Biochemist: Which surface does this nanobody cover? Its target is the ribosome hibernation promoting factor of Porphyromonas cangingivalis.

The target sequence is: MKLRVQHTNFEATEKLIQYTEKKVGKLEKFYADIINAEVLLSVEKPETNHNKSAKITLVVKDDNLFAEKVADTFEEAVNQACEALEKQLDKYKDKVRGK

The starting nanobody is: EVQLQASGGGLVQAGGSLRLSCAASRSLSDYPYSGWYRQAPGKQRELVASIFSDGNTYYPDSVKGRFAISRDNAENTVYLQMNSLKPEDTAVYYCNTRDSDGEQFWGQGTQVTVSS

Here is the predicted structure of the unmutated complex.
Amino acid sequence: MKLRVQHTNFEATEKLIQYTEKKVGKLEKFYADIINAEVLLSVEKPETNHNKSAKITLVVKDDNLFAEKVADTFEEAVNQACEALEKQLDKYKDKVRGK
Amino acid sequence: EVQLQASGGGLVQAGGSLRLSCAASRSLSDYPYSGWYRQAPGKQRELVASIFSDGNTYYPDSVKGRFAISRDNAENTVYLQMNSLKPEDTAVYYCNTRDSDGEQFWGQGTQVTVSS
Repeated sequence: MKLRVQHTNFEATEKLIQYTEKKVGKLEKFYADIINAEVLLSVEKPETNHNKSAKITLVVKDDNLFAEKVADTFEEAVNQACEALEKQLDKYKDKVRGK
Repeated sequence: EVQLQASGGGLVQAGGSLRLSCAASRSLSDYPYSGWYRQAPGKQRELVASIFSDGNTYYPDSVKGRFAISRDNAENTVYLQMNSLKPEDTAVYYCNTRDSDGEQFWGQGTQVTVSS
């Protein structure tokens, strides 16, 4: 799985990047044939709370899987997006295996 | 629940062009992902183009450079411009959109047939 983490409208710390790479990287345990993972971390509406966004796109053979979550921390947003993608990966695996 | 209406399919000679339209029954501003998929008889459905609300697009190698997806939020419509069509592009084409939770909504298919 080729993994890319990008960030905009803030300076991502090395700790945050490593957390994100570790958490998203674990999705390969759910489905080994993920081709690419694209992560965008951003701050939305900087004058507000609850404004840390994680957009995660997984490229698989015949589809994209996508989740976007906003939370108080980037770690929480990444966790929530990964949980949504785990459910989508389970459905995708069922479609590919048994139709 | 958003309803999608795909149109613009038809019969075209190889090397020709078609433009597909996918009209949404609700504002696309609430749907950060839209995509076009195709399914030929006896094959699995495959993604041919996707577009995100930030304007980023994705194309598999089989159509890259020939297909272009676009999105018109004022008309609540997603377009697929298909150029340099080949017989292997013959399929039923489906549009798809997704909310921020990843819940999917599918249109009815439109047939595209490319003759040699």

Structural biologist: It lies mainly across the target's beta strands, along the stretch from Asp63 to Lys69, and reaches Thr57, Val59 and the loop residue Asp62. All three CDRs and part of the framework take part. Numbering is sequential along each chain and follows no antibody scheme. Every structure, and every rise, fall or tie in rank, is a computed estimate rather than a measurement.

Biochemist: Each step is compared with the baseline, the best design so far. What does Asp54Glu in the binder's CDR2 do?

Structural biologist: Asp54 only grazes the target's Leu40 and Lys55. The mutant ranks about level with the start, so aspartate stays. The longer glutamate forms a salt bridge with Lys55, but the cost of ordering and desolvating flexible charged side chains may cancel the gain.

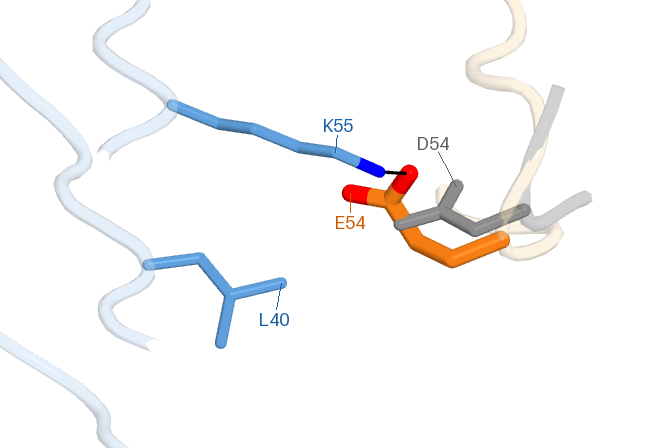
Asp54Glu beside target Leu40 and Lys55, with the old side chain gray, the new one orange and target residues blue. Dashes in these pictures mark polar contacts in a single prediction; the description keeps to bonds found in a majority of the models.

Biochemist: And Ser100Gly, in CDR3?

Structural biologist: Ser100 makes a backbone-to-backbone hydrogen bond with the target's Glu68. Glycine ranks higher and enters the baseline. The same bond persists, so the contacts don't explain the gain. Perhaps glycine's conformational freedom lets the loop meet the strand with less strain.

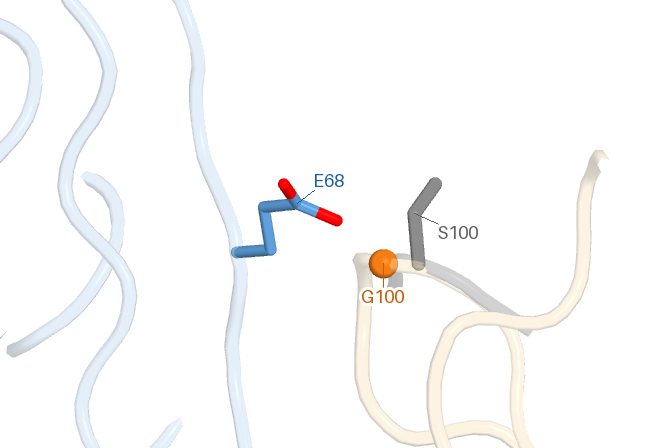
Ser100Gly next to target Glu68.

Biochemist: What about Gln104Glu, further along that loop?

Structural biologist: Gln104 has no lasting contact with the target. The rank is essentially unchanged, and the mutation is left behind. Glutamate finds no steady partner either, so its charge probably sits too far away to matter.

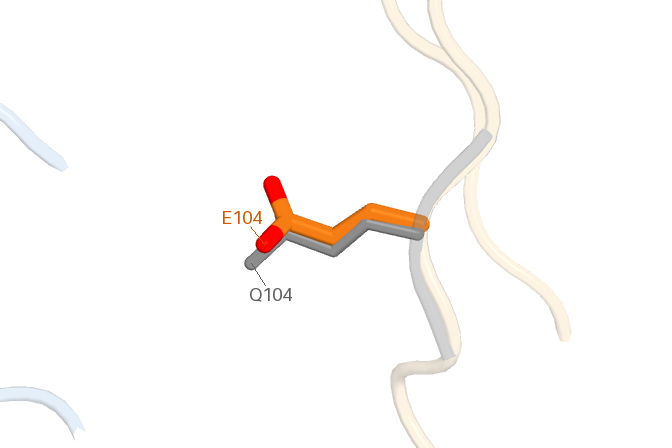
Gln104Glu, with no target residue near enough to draw.

Biochemist: How does Phe52Tyr fare in CDR2?

Structural biologist: Phe52 rests against the target's Thr57 and Phe66. With tyrosine the design ranks far lower, and no reliable placement on the target emerges. The added hydroxyl may be hard to accommodate at the tip of an already bulky ring.

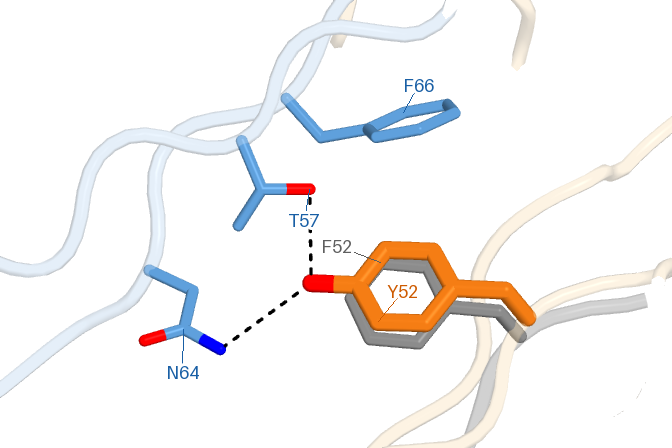
Phe52Tyr among target Thr57, Asn64 and Phe66.

Biochemist: Back in CDR3, what comes of Gly100Leu?

Structural biologist: Gly100 holds the main-chain hydrogen bond to the target's Glu68. Leucine ranks lower, so glycine remains. The mutant's position is uncertain, but with glycine ahead of both serine and leucine, I infer that this spot favors a flexible backbone with minimal bulk.

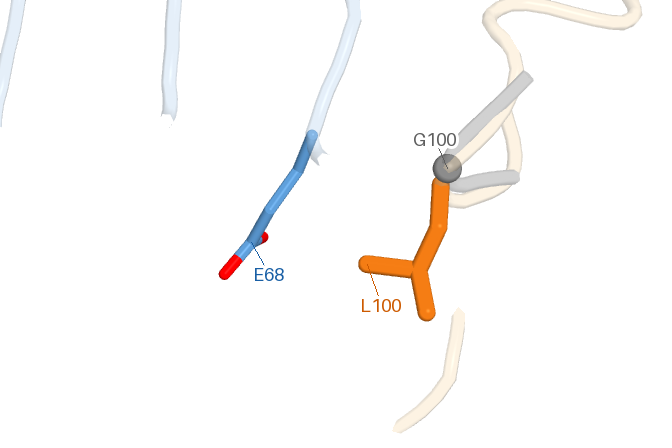
Gly100Leu alongside target Glu68.

Biochemist: What happens with Arg98Ile?

Structural biologist: Arg98, in CDR3, forms a salt bridge with the target's Asp63 and a hydrogen bond to the backbone of its Asn64. This step ranks far lower, and the modelled complex is too doubtful to read contacts from. Isoleucine's side chain has neither a charge nor a hydrogen-bond donor, which likely explains the drop.

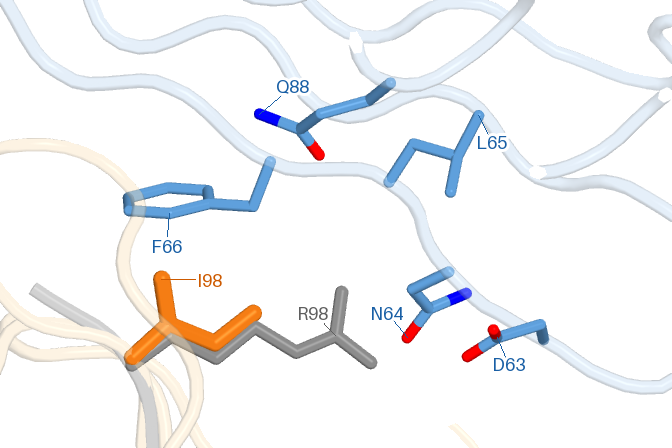
Arg98Ile laid onto the earlier design's pose, near target Asp63, Asn64 and Phe66.

Biochemist: And in CDR1, Tyr33Ile?

Structural biologist: In the baseline, Tyr33 hydrogen-bonds to the target's Asn64 and lies against both that residue and Phe66. Isoleucine ranks much lower. It yields no dependable binding arrangement, plausibly because a short, branched side chain replaces neither the ring's flat face nor its hydroxyl.

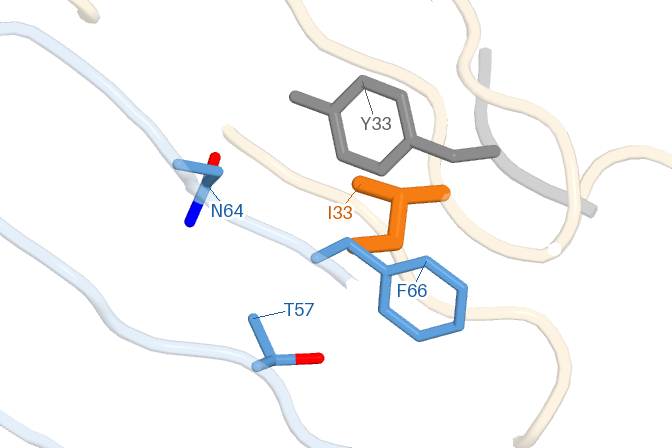
Tyr33Ile with target Thr57, Asn64 and Phe66.

Biochemist: Where does Arg98Leu land?

Structural biologist: It replaces the same arginine that engages the target's Asp63 and Asn64 backbone, and it too ranks far lower, with the nanobody's placement unresolved. Leucine and isoleucine branch differently yet fare alike, which points to the lost charge and hydrogen bonding more than to shape.

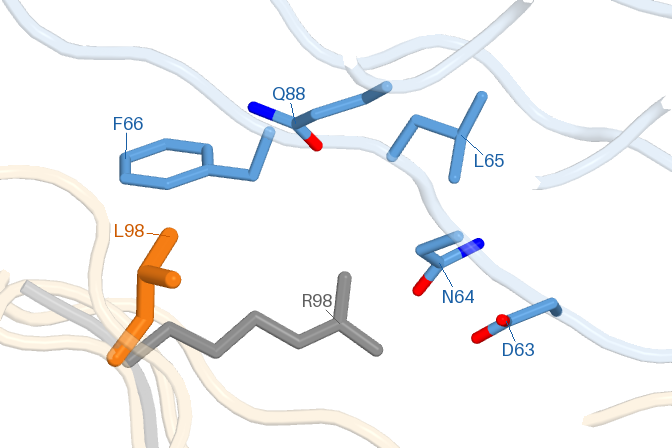
Arg98Leu superimposed on the earlier design's pose, near target Asp63, Asn64 and Phe66.

Biochemist: What does Gly102Asp do in CDR3?

Structural biologist: Gly102 just brushes the target's Phe66 and Gln88. Aspartate ranks lower, and its contacts can't be assigned with confidence. A side chain here may crowd the interface or alter the loop's shape.

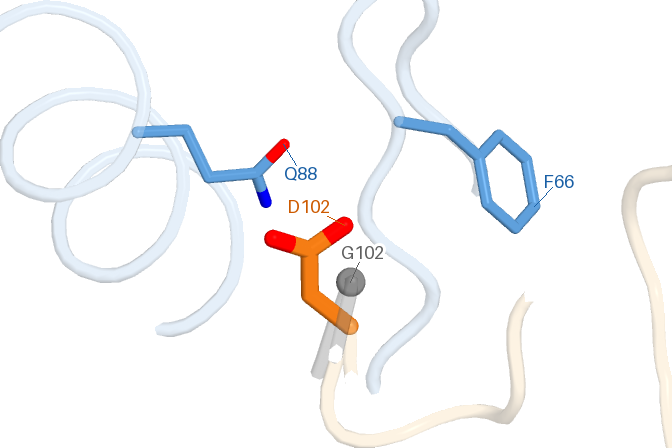
Gly102Asp near target Phe66 and Gln88.

Biochemist: How about Tyr33Arg?

Structural biologist: This is the tyrosine that bonds to the target's Asn64 and leans on Asn64 and Phe66. The mutant ranks lower. Arginine still touches Phe66 and gains a salt bridge with the target's Asp63, but gives up Asn64. Elsewhere, binder Ser53 gains a hydrogen bond to target Lys55, while binder Glu46 loses its packing against target Asp62. Taken with isoleucine, this suggests that tyrosine's fit against Asn64 is worth more than an extra charge pair.

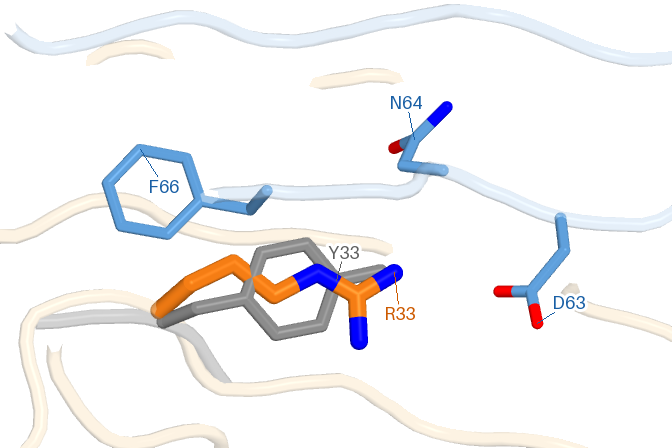
Tyr33Arg beside target Asp63, Asn64 and Phe66.

Biochemist: What is the effect of Tyr58Leu in CDR2?

Structural biologist: Tyr58 sits against the target's Val59. Leucine ranks lower and hardly reaches Val59 or Asn64. The target's Asn64 also loses its hydrogen bond from binder Tyr33 and its packing with binder Leu47, so the larger ring may help seat that whole part of the interface.

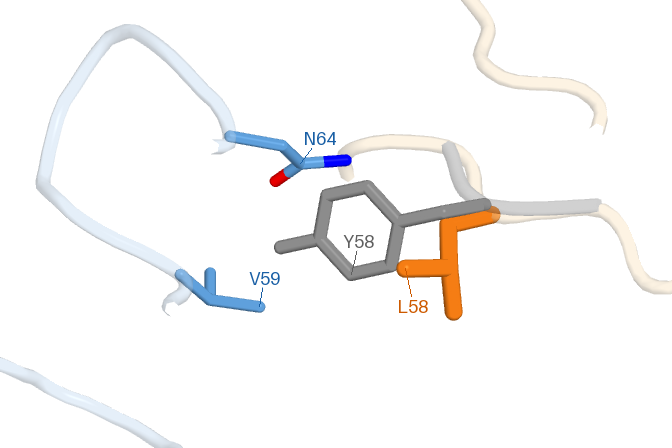
Tyr58Leu with target Val59 and Asn64.

Biochemist: And Arg98Lys?

Structural biologist: Arg98 supplies the salt bridge to the target's Asp63 and the bond to its Asn64 backbone. Lysine ranks far higher, making the baseline Arg98Lys/Ser100Gly. It keeps both interactions. Meanwhile binder Asp54 gains a salt bridge with target Lys55, and binder Tyr33 loses its hydrogen bond to Asn64, so that bond seems dispensable. Given isoleucine and leucine, positive charge appears to be the requirement here. Lysine's slimmer tip may fit better than arginine's, though its own contacts don't account for so large a gain.

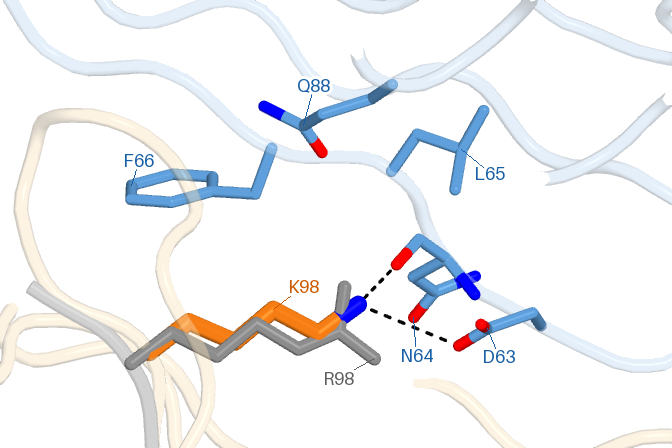
Arg98Lys among target Asp63, Asn64, Leu65 and Phe66.

Biochemist: On that baseline, what does Gly102Gln give?

Structural biologist: Gly102 still makes only glancing contact with the target's Phe66 and Gln88. The design ranks far lower. Glutamine does settle against Gln88, but binder Gly100 loses its backbone bond to target Glu68, binder Asp101 its salt bridge with target Lys69, and binder Pro32 its contact with Glu68. As with aspartate, making room for a side chain probably displaces CDR3.

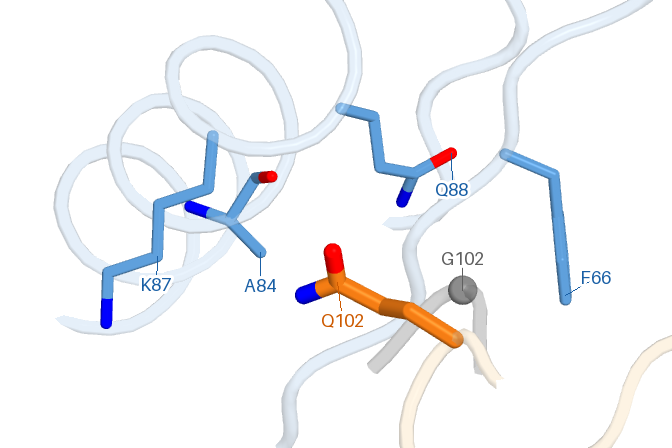
Gly102Gln near target Phe66, Ala84, Lys87 and Gln88.

Biochemist: What about Ser53Asp in CDR2?

Structural biologist: Ser53 scarcely meets the target's Lys55. The two designs rank about the same, and serine stays. Aspartate forms a salt bridge with Lys55 but also comes close to the target's Glu68, so attraction and repulsion may offset each other.

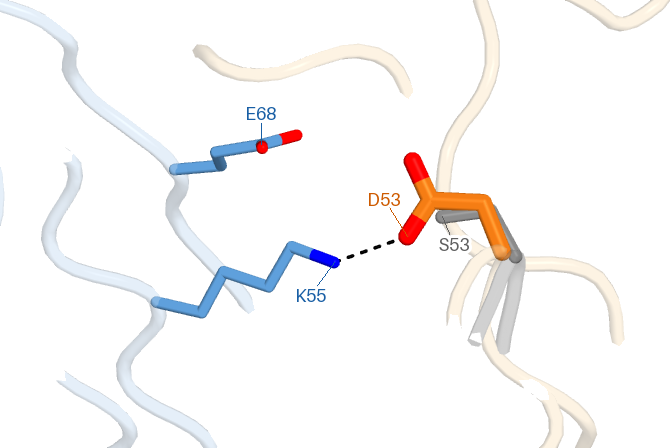
Ser53Asp with target Lys55 and Glu68.

Biochemist: How does Phe52Tyr do with Lys98 in the binder?

Structural biologist: Phe52 still lies against the target's Thr57 and Phe66. Tyrosine ranks lower on this baseline as well. It keeps that packing and adds hydrogen bonds to target Thr57 and Asn64, while the salt bridge from binder Asp54 to target Lys55 disappears. Fitting in the hydroxyl and stripping its water may cost more than the new bonds return.

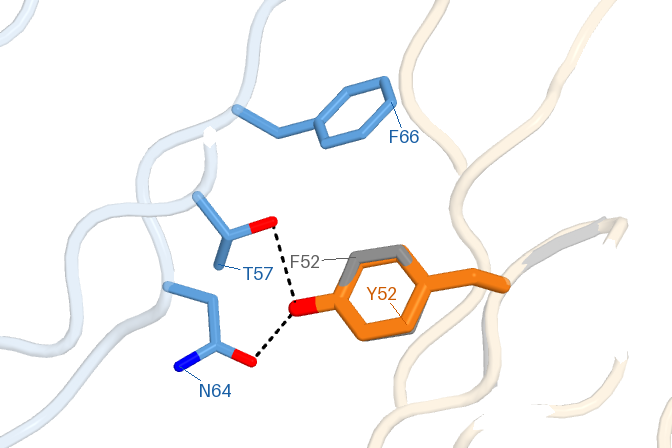
Phe52Tyr beside target Thr57, Asn64 and Phe66.

Biochemist: And Asp101Gln in CDR3?

Structural biologist: Asp101 pairs its charge with the target's Lys69, and its backbone hydrogen-bonds to the target's Gln88. Glutamine ranks lower. The backbone bond survives, but the salt bridge becomes an ordinary hydrogen bond. Binder Pro32, Tyr33 and Gln44 also lose their packing against target Glu68, Phe66 and Lys99, respectively. The negative charge likely helps hold the nanobody in position.

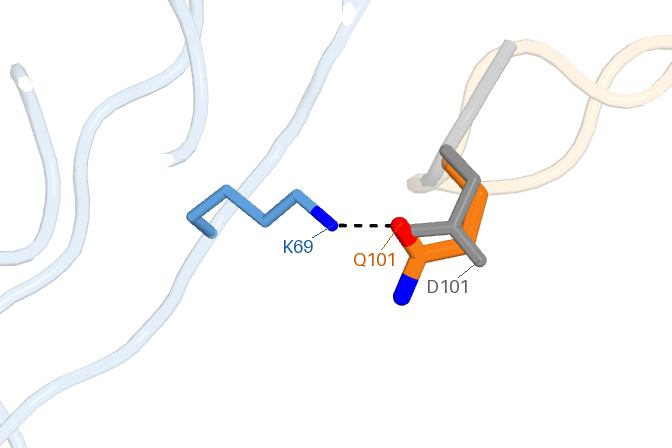
Asp101Gln next to target Lys69.

Biochemist: What comes of Phe52Thr?

Structural biologist: It removes the ring that contacts the target's Thr57 and Phe66. Threonine ranks higher and is carried forward. It packs against Phe66 alone. Binder Tyr33 regains its hydrogen bond to target Asn64, and binder Asp54 trades its salt bridge with target Lys55 for packing against Leu40. Less favorably, binder Arg45 approaches the like-charged target Lys95, and binder Gln44 leaves target Lys99. With threonine above phenylalanine and tyrosine below, a smaller side chain may let its neighbors settle better.

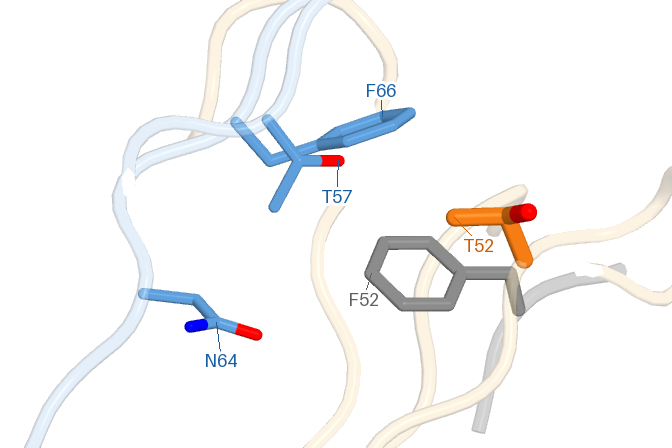
Phe52Thr among target Thr57, Asn64 and Phe66.

Biochemist: Which design is best overall?

Structural biologist: Phe52Thr/Arg98Lys/Ser100Gly. It ranks far higher than the start, and its interface is predicted with confidence.

Its sequence is: EVQLQASGGGLVQAGGSLRLSCAASRSLSDYPYSGWYRQAPGKQRELVASITSDGNTYYPDSVKGRFAISRDNAENTVYLQMNSLKPEDTAVYYCNTKDGDGEQFWGQGTQVTVSS

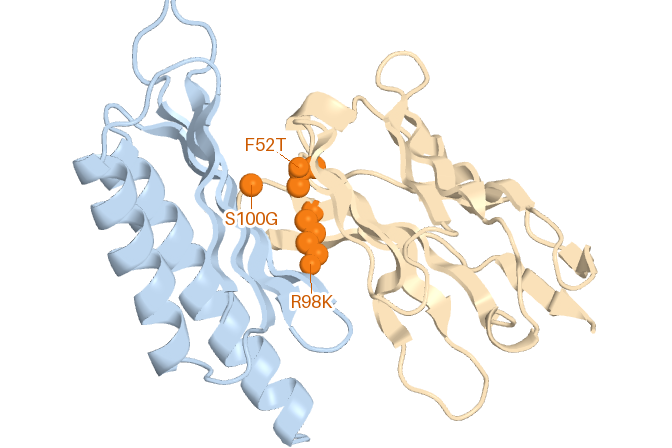
The whole final complex, with the target pale blue, the binder pale orange and the Phe52Thr/Arg98Lys/Ser100Gly positions as orange spheres.

Biochemist: So what does this target want from a binder?

Structural biologist: The predictions favor a CDR3 that matches the charges at either end of the target's Asp63 to Lys69 stretch. That means a positive residue at binder position 98 facing Asp63, with lysine preferred to arginine, and aspartate at 101 facing Lys69. They favor glycine at 100, whose backbone bonds to target Glu68, and glycine at 102.

Around the target's Asn64 and Phe66, they favor tyrosine at binder position 33 and the compact threonine at 52, with binder Tyr58 covering target Val59. Binder Pro32, Tyr37, Leu47 and Ser50 also line the interface, though no step tests them.

The changes to avoid are aliphatic residues at 98, bulk at 100 or 102, tyrosine at 52, and loss of the rings at 33 and 58 or the charge at 101. Extra salt bridges to target Lys55 bring no clear benefit. A new contact alone is a poor guide to predicted affinity here, because it can come at the expense of those already holding the strand.